The target is an HPF/RaiA family ribosome-associated protein from a Deltaproteobacteria bacterium.

Target sequence: MVTSGKRDGVVVDAPRNASPRQQEELGAFARHCIHRIEKELGTHDRWAIRISTTASGYTSYVEVHHLGVMLEMSGTGADGELATLDAMVRVEQLLRERRG

Starting antibody Fv, numbered sequentially along each chain: VH: EVQLQESGPSLVKPSQTLSLTCSVTGDSITSYYWSWIRKFPGNKLEYMGYILHSGGTNYHPSLKSRISITRDTSKNQYYLQLNSVTTEDTATYYCARGSSSYWGQGTSVTVSS VL: DIVLTQSPATLSVTPGDSVSLSCRASQSVGDALHWYQQKSHESPRLLIKYVDLRLSGIPSRFSGSGSGTDFTLSINSVETEDFGMYFCQQLLSLVPTFGGGTKLEIK

A model of the two together, with the target as the first chain:
């Protein structure tokens, strides 16, 4: 059983202080990043993204599950999109390294 | 609808402090980061710095010794102070929400004796 | 310091032409690159976020491509309202920076 995101297998949890519009924007951005990765590396079983605030900005925690393996990375930035981009770049690097 | 509006003097003498206000409506200044950006004669843009949702700040290295960005959350306003201005600080100054499509109209500032 | 170099500085075209504007970074910025349009007497307008994510309300004739250090803004069939300045911006640095701009002008 997977979470009830817009695409089966993708869950995006926005920060508690995010407005409904900000939640939608962050979700769309995270799905855009996933689409870009999957276009090159193939689809993955599940993604979970959790975005939270910190004193110095935002943190985005990204989990990806594929063929029984779970990879996770975090990223930081001045807003949720930048933090998520940072995390996704790192996750993409790990996924490429494991395809060897 | 998010709206930003700059206000402040249009003329400042060299060596004085430039002070500008950005008034924000339609969004809380504690829910994103908020920027000051300027455009010089000749159409060059410079990102001056920003204030985070938490109140922390980050500044362009070339301005760090003379810039201050502050806020008043009860008024939903944030501010630019630029000390010791010279004629090279003549520019149009914009406030903006992060790097988004929400910008103020800009305010033209001339530094002249 | 990440320097963004935009070329050409000025691009003269006839409405209906298709054009490409270049932005080159002095070091990789990954996908942290935005494109802005600024017309005379207006504030900058964000067209494309993160290389190729076109904002709602931006005409489909605008598209972005590239990665790392080389980025392109393409405008298919330029319309008269498209003339103005175009800037790229990198967001990898703690404080973002802008390129020097390309002026798109008629003829």

All structures and binding effects here were computed, not measured, and may be mistaken.

## Variant 1: VL D52 and L53

Introducing VL D52->A and L53->V decreased the predicted affinity. In CDR-L2, D52 had hydrogen-bonded to target H32 and formed a salt bridge with target R36, whereas alanine made no lasting contact. Valine still lay against H32, but the VL Y50 backbone lost its bond to R36. The missing polar contacts were a plausible cause, though neither swap was tested alone.

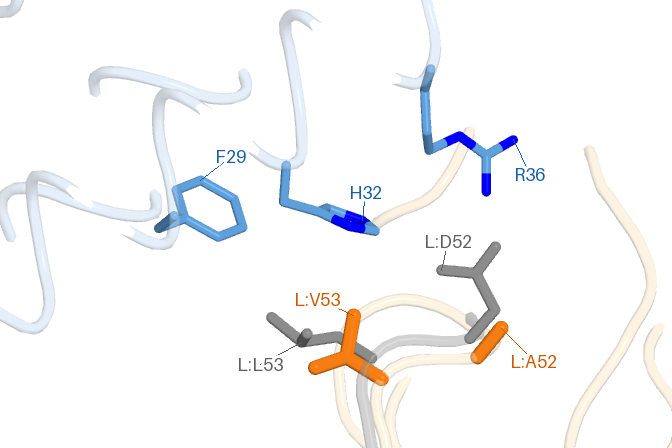
VL D52->A and L53->V near target F29, H32 and R36, with old side chains gray, new ones orange and target residues blue. Only one of the repeated predictions is pictured each time, with dashes for its possible hydrogen bonds; the text goes by what most predictions agree on, which may be fewer bonds.

## Variant 2: VH Y102 and VL D31

In this model, VH Y102->P with VL D31->S left binding about the same, and neither was kept. The CDR-H3 tyrosine had only grazed target R21, and proline made no steady contact. In CDR-L1, serine replaced the salt bridge to target R36 with a hydrogen bond, hinting that the charge was dispensable.

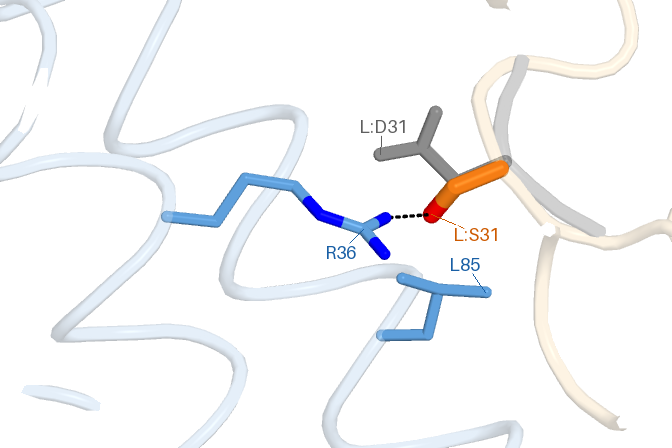
VL D31->S beside target R36 and L85.

## Variant 3: VL L91

With VL L91->R, computed binding came out far weaker than for the parent sequence. This CDR-L3 leucine had rested against target L82. Arginine yielded no reliable model of the complex, but a long, charged side chain probably suited that nonpolar contact poorly.

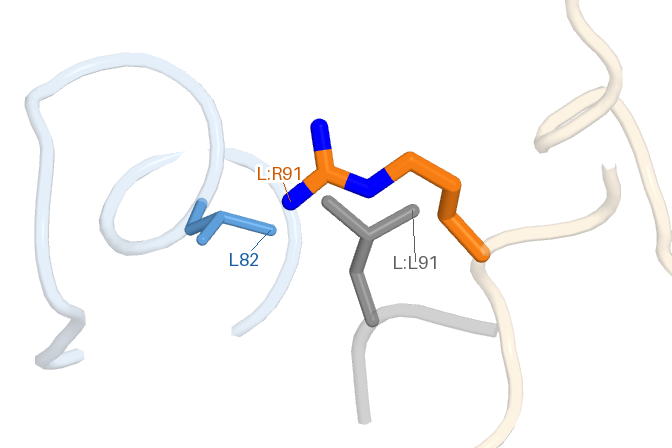
VL L91->R beside target L82.

## Variant 4: VH S31 and VL D31

With VH S31->T and VL D31->L applied, predicted binding was enhanced, and this became the parent sequence. In CDR-H1, threonine packed against target Q22, where serine had offered a backbone hydrogen bond. Leucine gave up the salt bridge to target R36 but lay against both R36 and L85. Added nonpolar contact may have helped at either site, and the credit could not be divided.

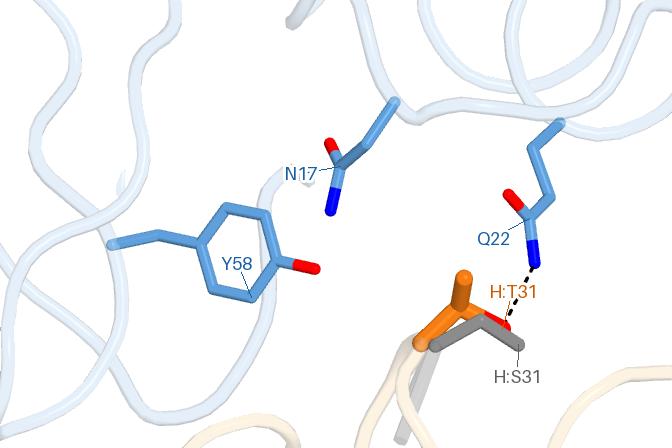
VH S31->T among target N17, Q22 and Y58.

## Variant 5: VL K49

VL K49->R impaired modelled binding. Both lysine and arginine at this framework position formed a salt bridge with target E81, so the contacts did not explain the loss.

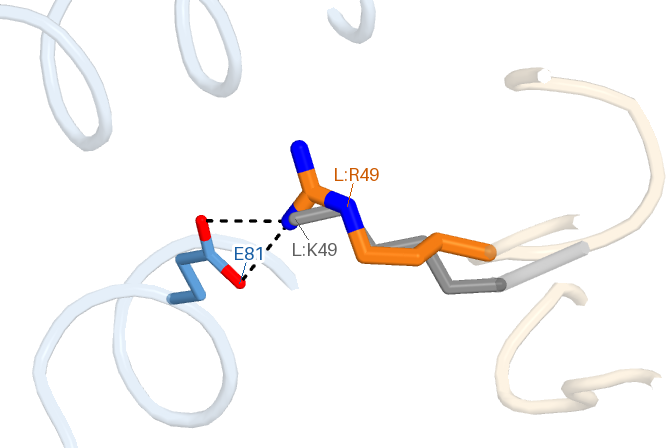
VL K49->R beside target E81.

## Variant 6: VL L53

Introducing VL L53->F lowered the predicted affinity. The ring reached beyond leucine's partner, target H32, to A28 and F29 on the same helix. VH Y102 gained a hydrogen bond to target E25, but VL Y50 lost one to target E81. The larger side chain may have won its contacts at the expense of a neighbour's fit.

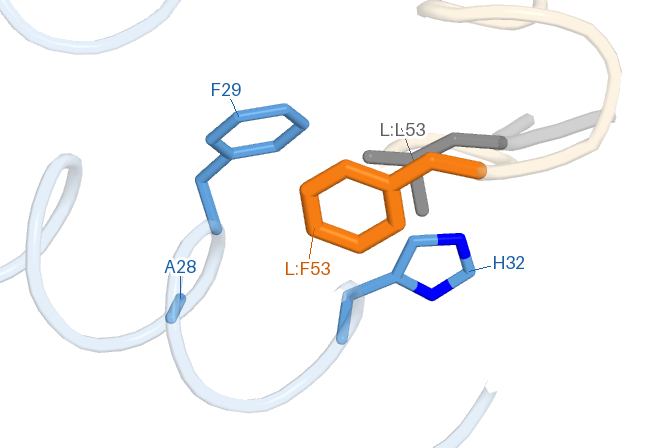
VL L53->F near target A28, F29 and H32.

## Variant 7: VL L53

In this model, VL L53->K made the binder worse at binding. Lysine preserved the packing on target H32, while farther away VH Y32 shifted from target Q22 and E25 to D79, and VH H53 lost target T53. A charge may have been unwelcome against the histidine ring, although the distant changes blurred the cause.

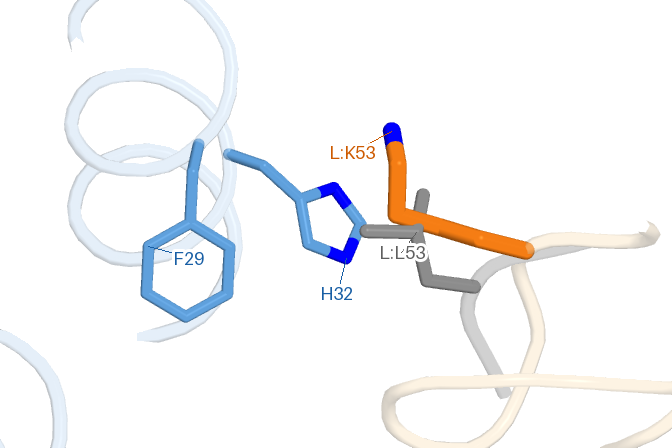
VL L53->K near target F29 and H32.

## Variant 8: VH Y33

With VH Y33->F, predicted binding came out stronger, and the swap joined the parent sequence. This CDR-H1 ring packed against target A78, D79 and L82 with or without its hydroxyl, and VH S99 gained a hydrogen bond to D79. Removing a polar group from a largely nonpolar contact may have eased the cost of shedding water.

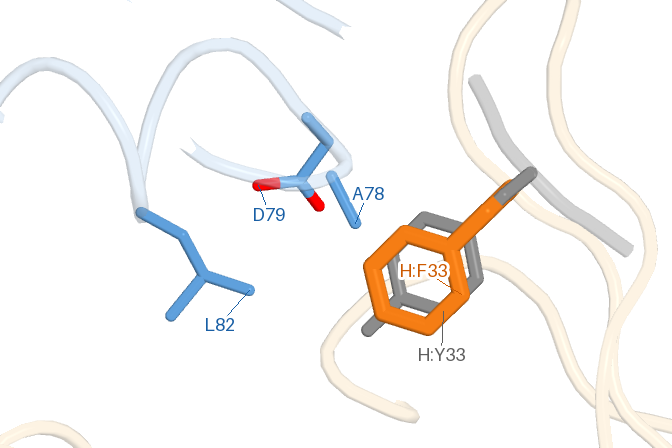
VH Y33->F against target A78, D79 and L82.

## Variant 9: VH G98

With VH G98->R applied, computed binding was sharply reduced. The CDR-H3 glycine had just brushed target D79, and arginine gave no trustworthy pose. Despite the nearby negative charge, there was perhaps no room for it, or the loop needed glycine's flexibility.

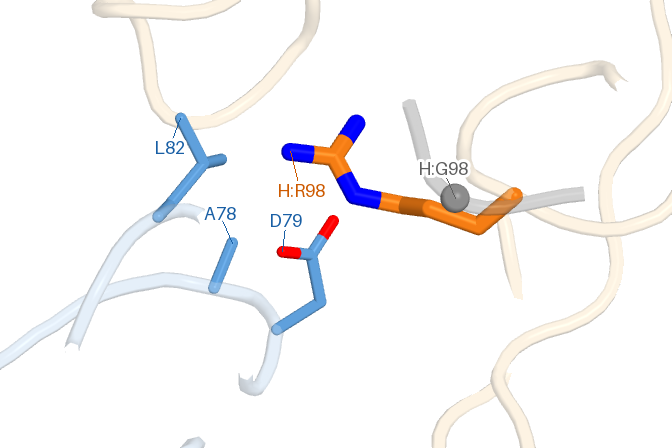
VH G98->R near target A78, D79 and L82.

## Variant 10: VH L52 and VL L31

VH L52->I together with VL L31->D weakened predicted binding. In CDR-H2, isoleucine kept leucine's contact with target S56 but lost A78. Aspartate restored the salt bridge to target R36 while surrendering the packing on R36 and L85. Either loss of nonpolar contact could have been responsible.

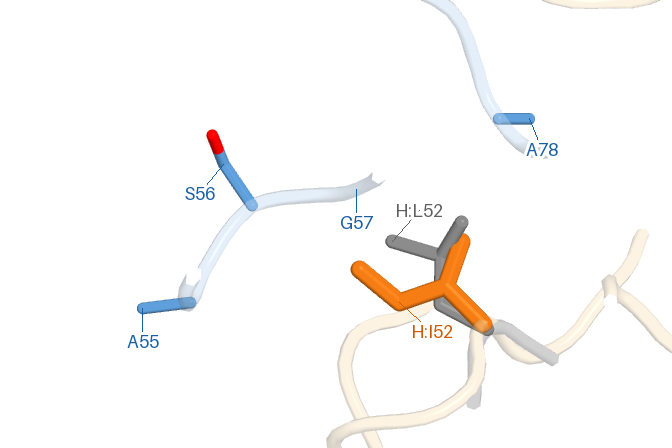
VH L52->I near target A55, S56, G57 and A78.

## Variant 11: VL L53

Introducing VL L53->E greatly decreased the predicted affinity. Glutamate still lay against target H32, so the contacts did not account for so large a drop. With valine, phenylalanine and lysine also appearing in weaker variants, the site seemed to prefer leucine's shape and lack of charge.

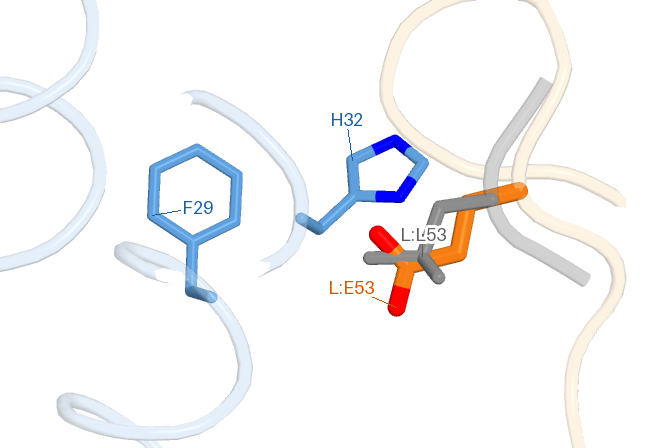
VL L53->E near target F29 and H32.

## Variant 12: VH S99

In this model, VH S99->I left the binder much worse at binding. The CDR-H3 serine had hydrogen-bonded to target D79, whereas isoleucine merely skimmed target L82. Contacts from CDR-H1 to target R21, Q22 and E25 also vanished, suggesting that the branched side chain both removed a polar anchor and unsettled the adjacent loop.

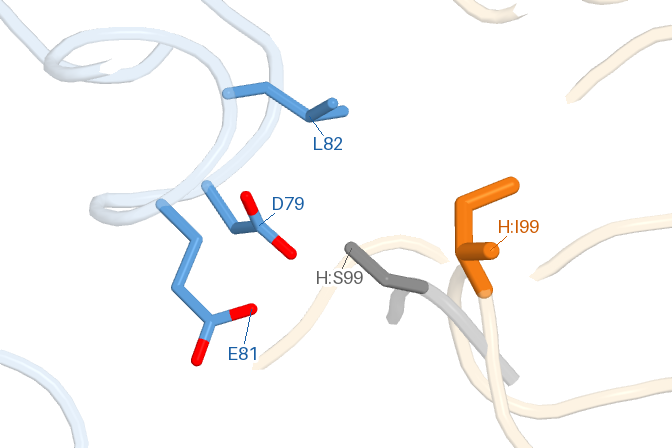
VH S99->I near target D79, E81 and L82.

## Variant 13: VH F33

With VH F33->L, computed binding came out about equal to that of the parent sequence, which kept phenylalanine. Leucine held target A78 but not D79 or L82. Elsewhere, some contacts were lost and others formed, including VL L53 against target F29. A nonpolar side chain apparently sufficed here without a ring.

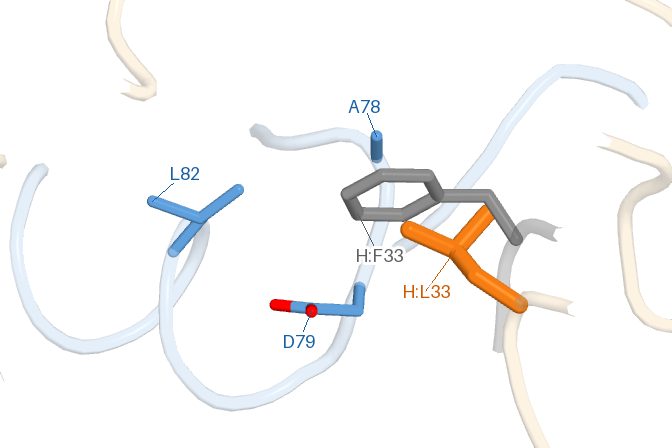
VH F33->L near target A78, D79 and L82.

## Variant 14: VL L91

With VL L91->H applied, predicted binding fell steeply. Histidine still packed against target L82, so contact alone was not enough. As with arginine, a polar side chain was probably a poor partner for the target's leucine.

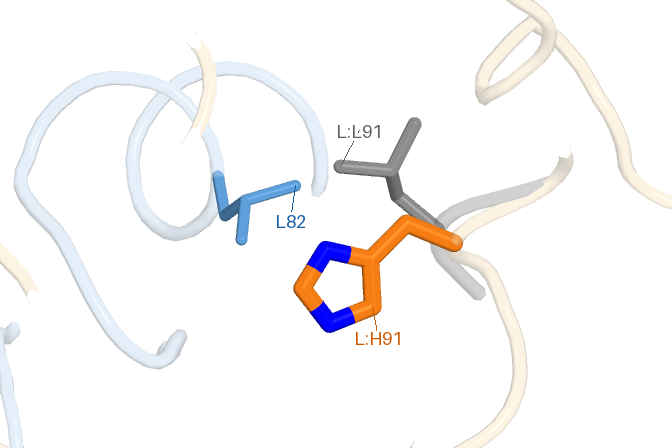
VL L91->H beside target L82.

## Variant 15: VH L52

VH L52->D impaired modelled binding. Leucine had spanned target S56 and A78, but the shorter, charged aspartate scarcely reached S56. Like isoleucine, it missed A78, which suggested that leucine's nonpolar reach mattered.

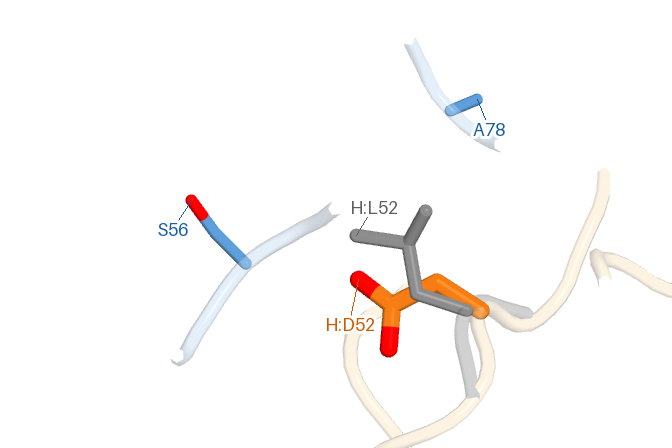
VH L52->D near target S56 and A78.

## Variant 16: VH Y32

Introducing VH Y32->M increased the predicted affinity, and the swap was kept. Methionine gave up tyrosine's hydrogen bond to target E25, retained the packing on Q22 and the backbone bond to Y58, and added packing on D79. VH D27 now lay against target Q22 and VL L53 against target F29, while VH R97 no longer sat near the like-charged target R21. The flexible side chain may have let the surrounding residues settle better.

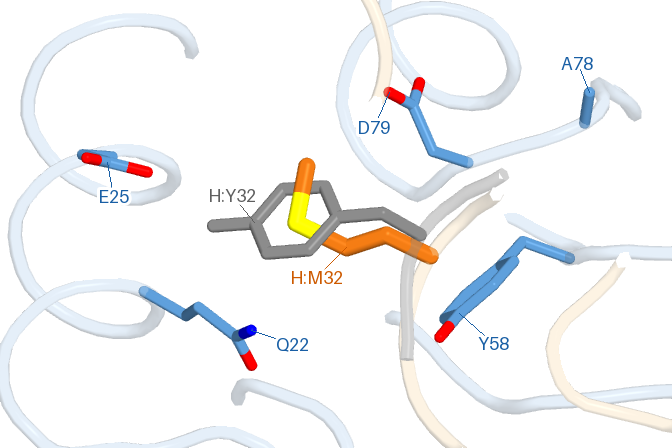
VH Y32->M among target Q22, E25, Y58, A78 and D79.

## What the predictions favored

The best design was variant 16, which carried VH S31->T, Y32->M and Y33->F with VL D31->L. Its interface was modelled with confidence, and its predicted binding was far better than at the start.

Final sequence: VH: EVQLQESGPSLVKPSQTLSLTCSVTGDSITTMFWSWIRKFPGNKLEYMGYILHSGGTNYHPSLKSRISITRDTSKNQYYLQLNSVTTEDTATYYCARGSSSYWGQGTSVTVSS VL: DIVLTQSPATLSVTPGDSVSLSCRASQSVGLALHWYQQKSHESPRLLIKYVDLRLSGIPSRFSGSGSGTDFTLSINSVETEDFGMYFCQQLLSLVPTFGGGTKLEIK

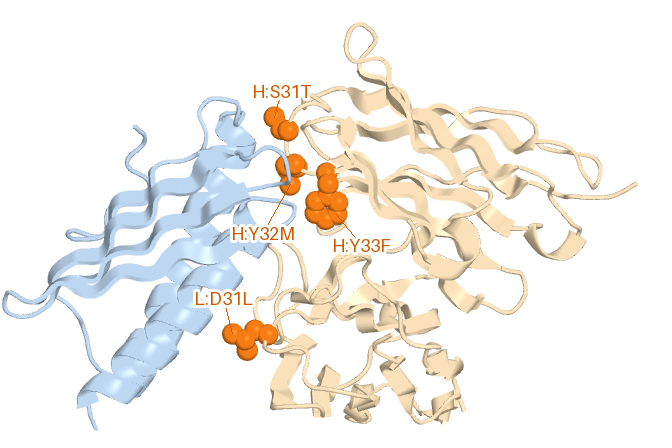
The whole final complex, with the target pale blue, the binder pale orange and side chains that differ from the start as orange spheres.

The predictions favored nonpolar side chains around target A78, L82 and L85: phenylalanine or leucine at VH 33, and leucine at VH 52 and VL 91. Methionine suited VH 32, between target Q22 and D79, and leucine suited VL 53, against target F29 and H32. VH T31 and VL L31 were favored as a pair.

Polar contacts accompanied this packing, with VH S99 bonding to target D79, VL K49 to target E81 and VL D52 to target H32. Among positions never swapped, VL Y50 covered target F29, E81, L82 and L85, VH H53 and S54 gripped the target's T53 to Y58 segment, and VH D27 and R97 paired with target R21 and E25, respectively.

The swaps to avoid, by these predictions, put polar or charged groups at VL 91, charge or a phenyl ring at VL 53, aspartate at VH 52, arginine at VL 49, or bulky residues in place of the small VH G98 and S99.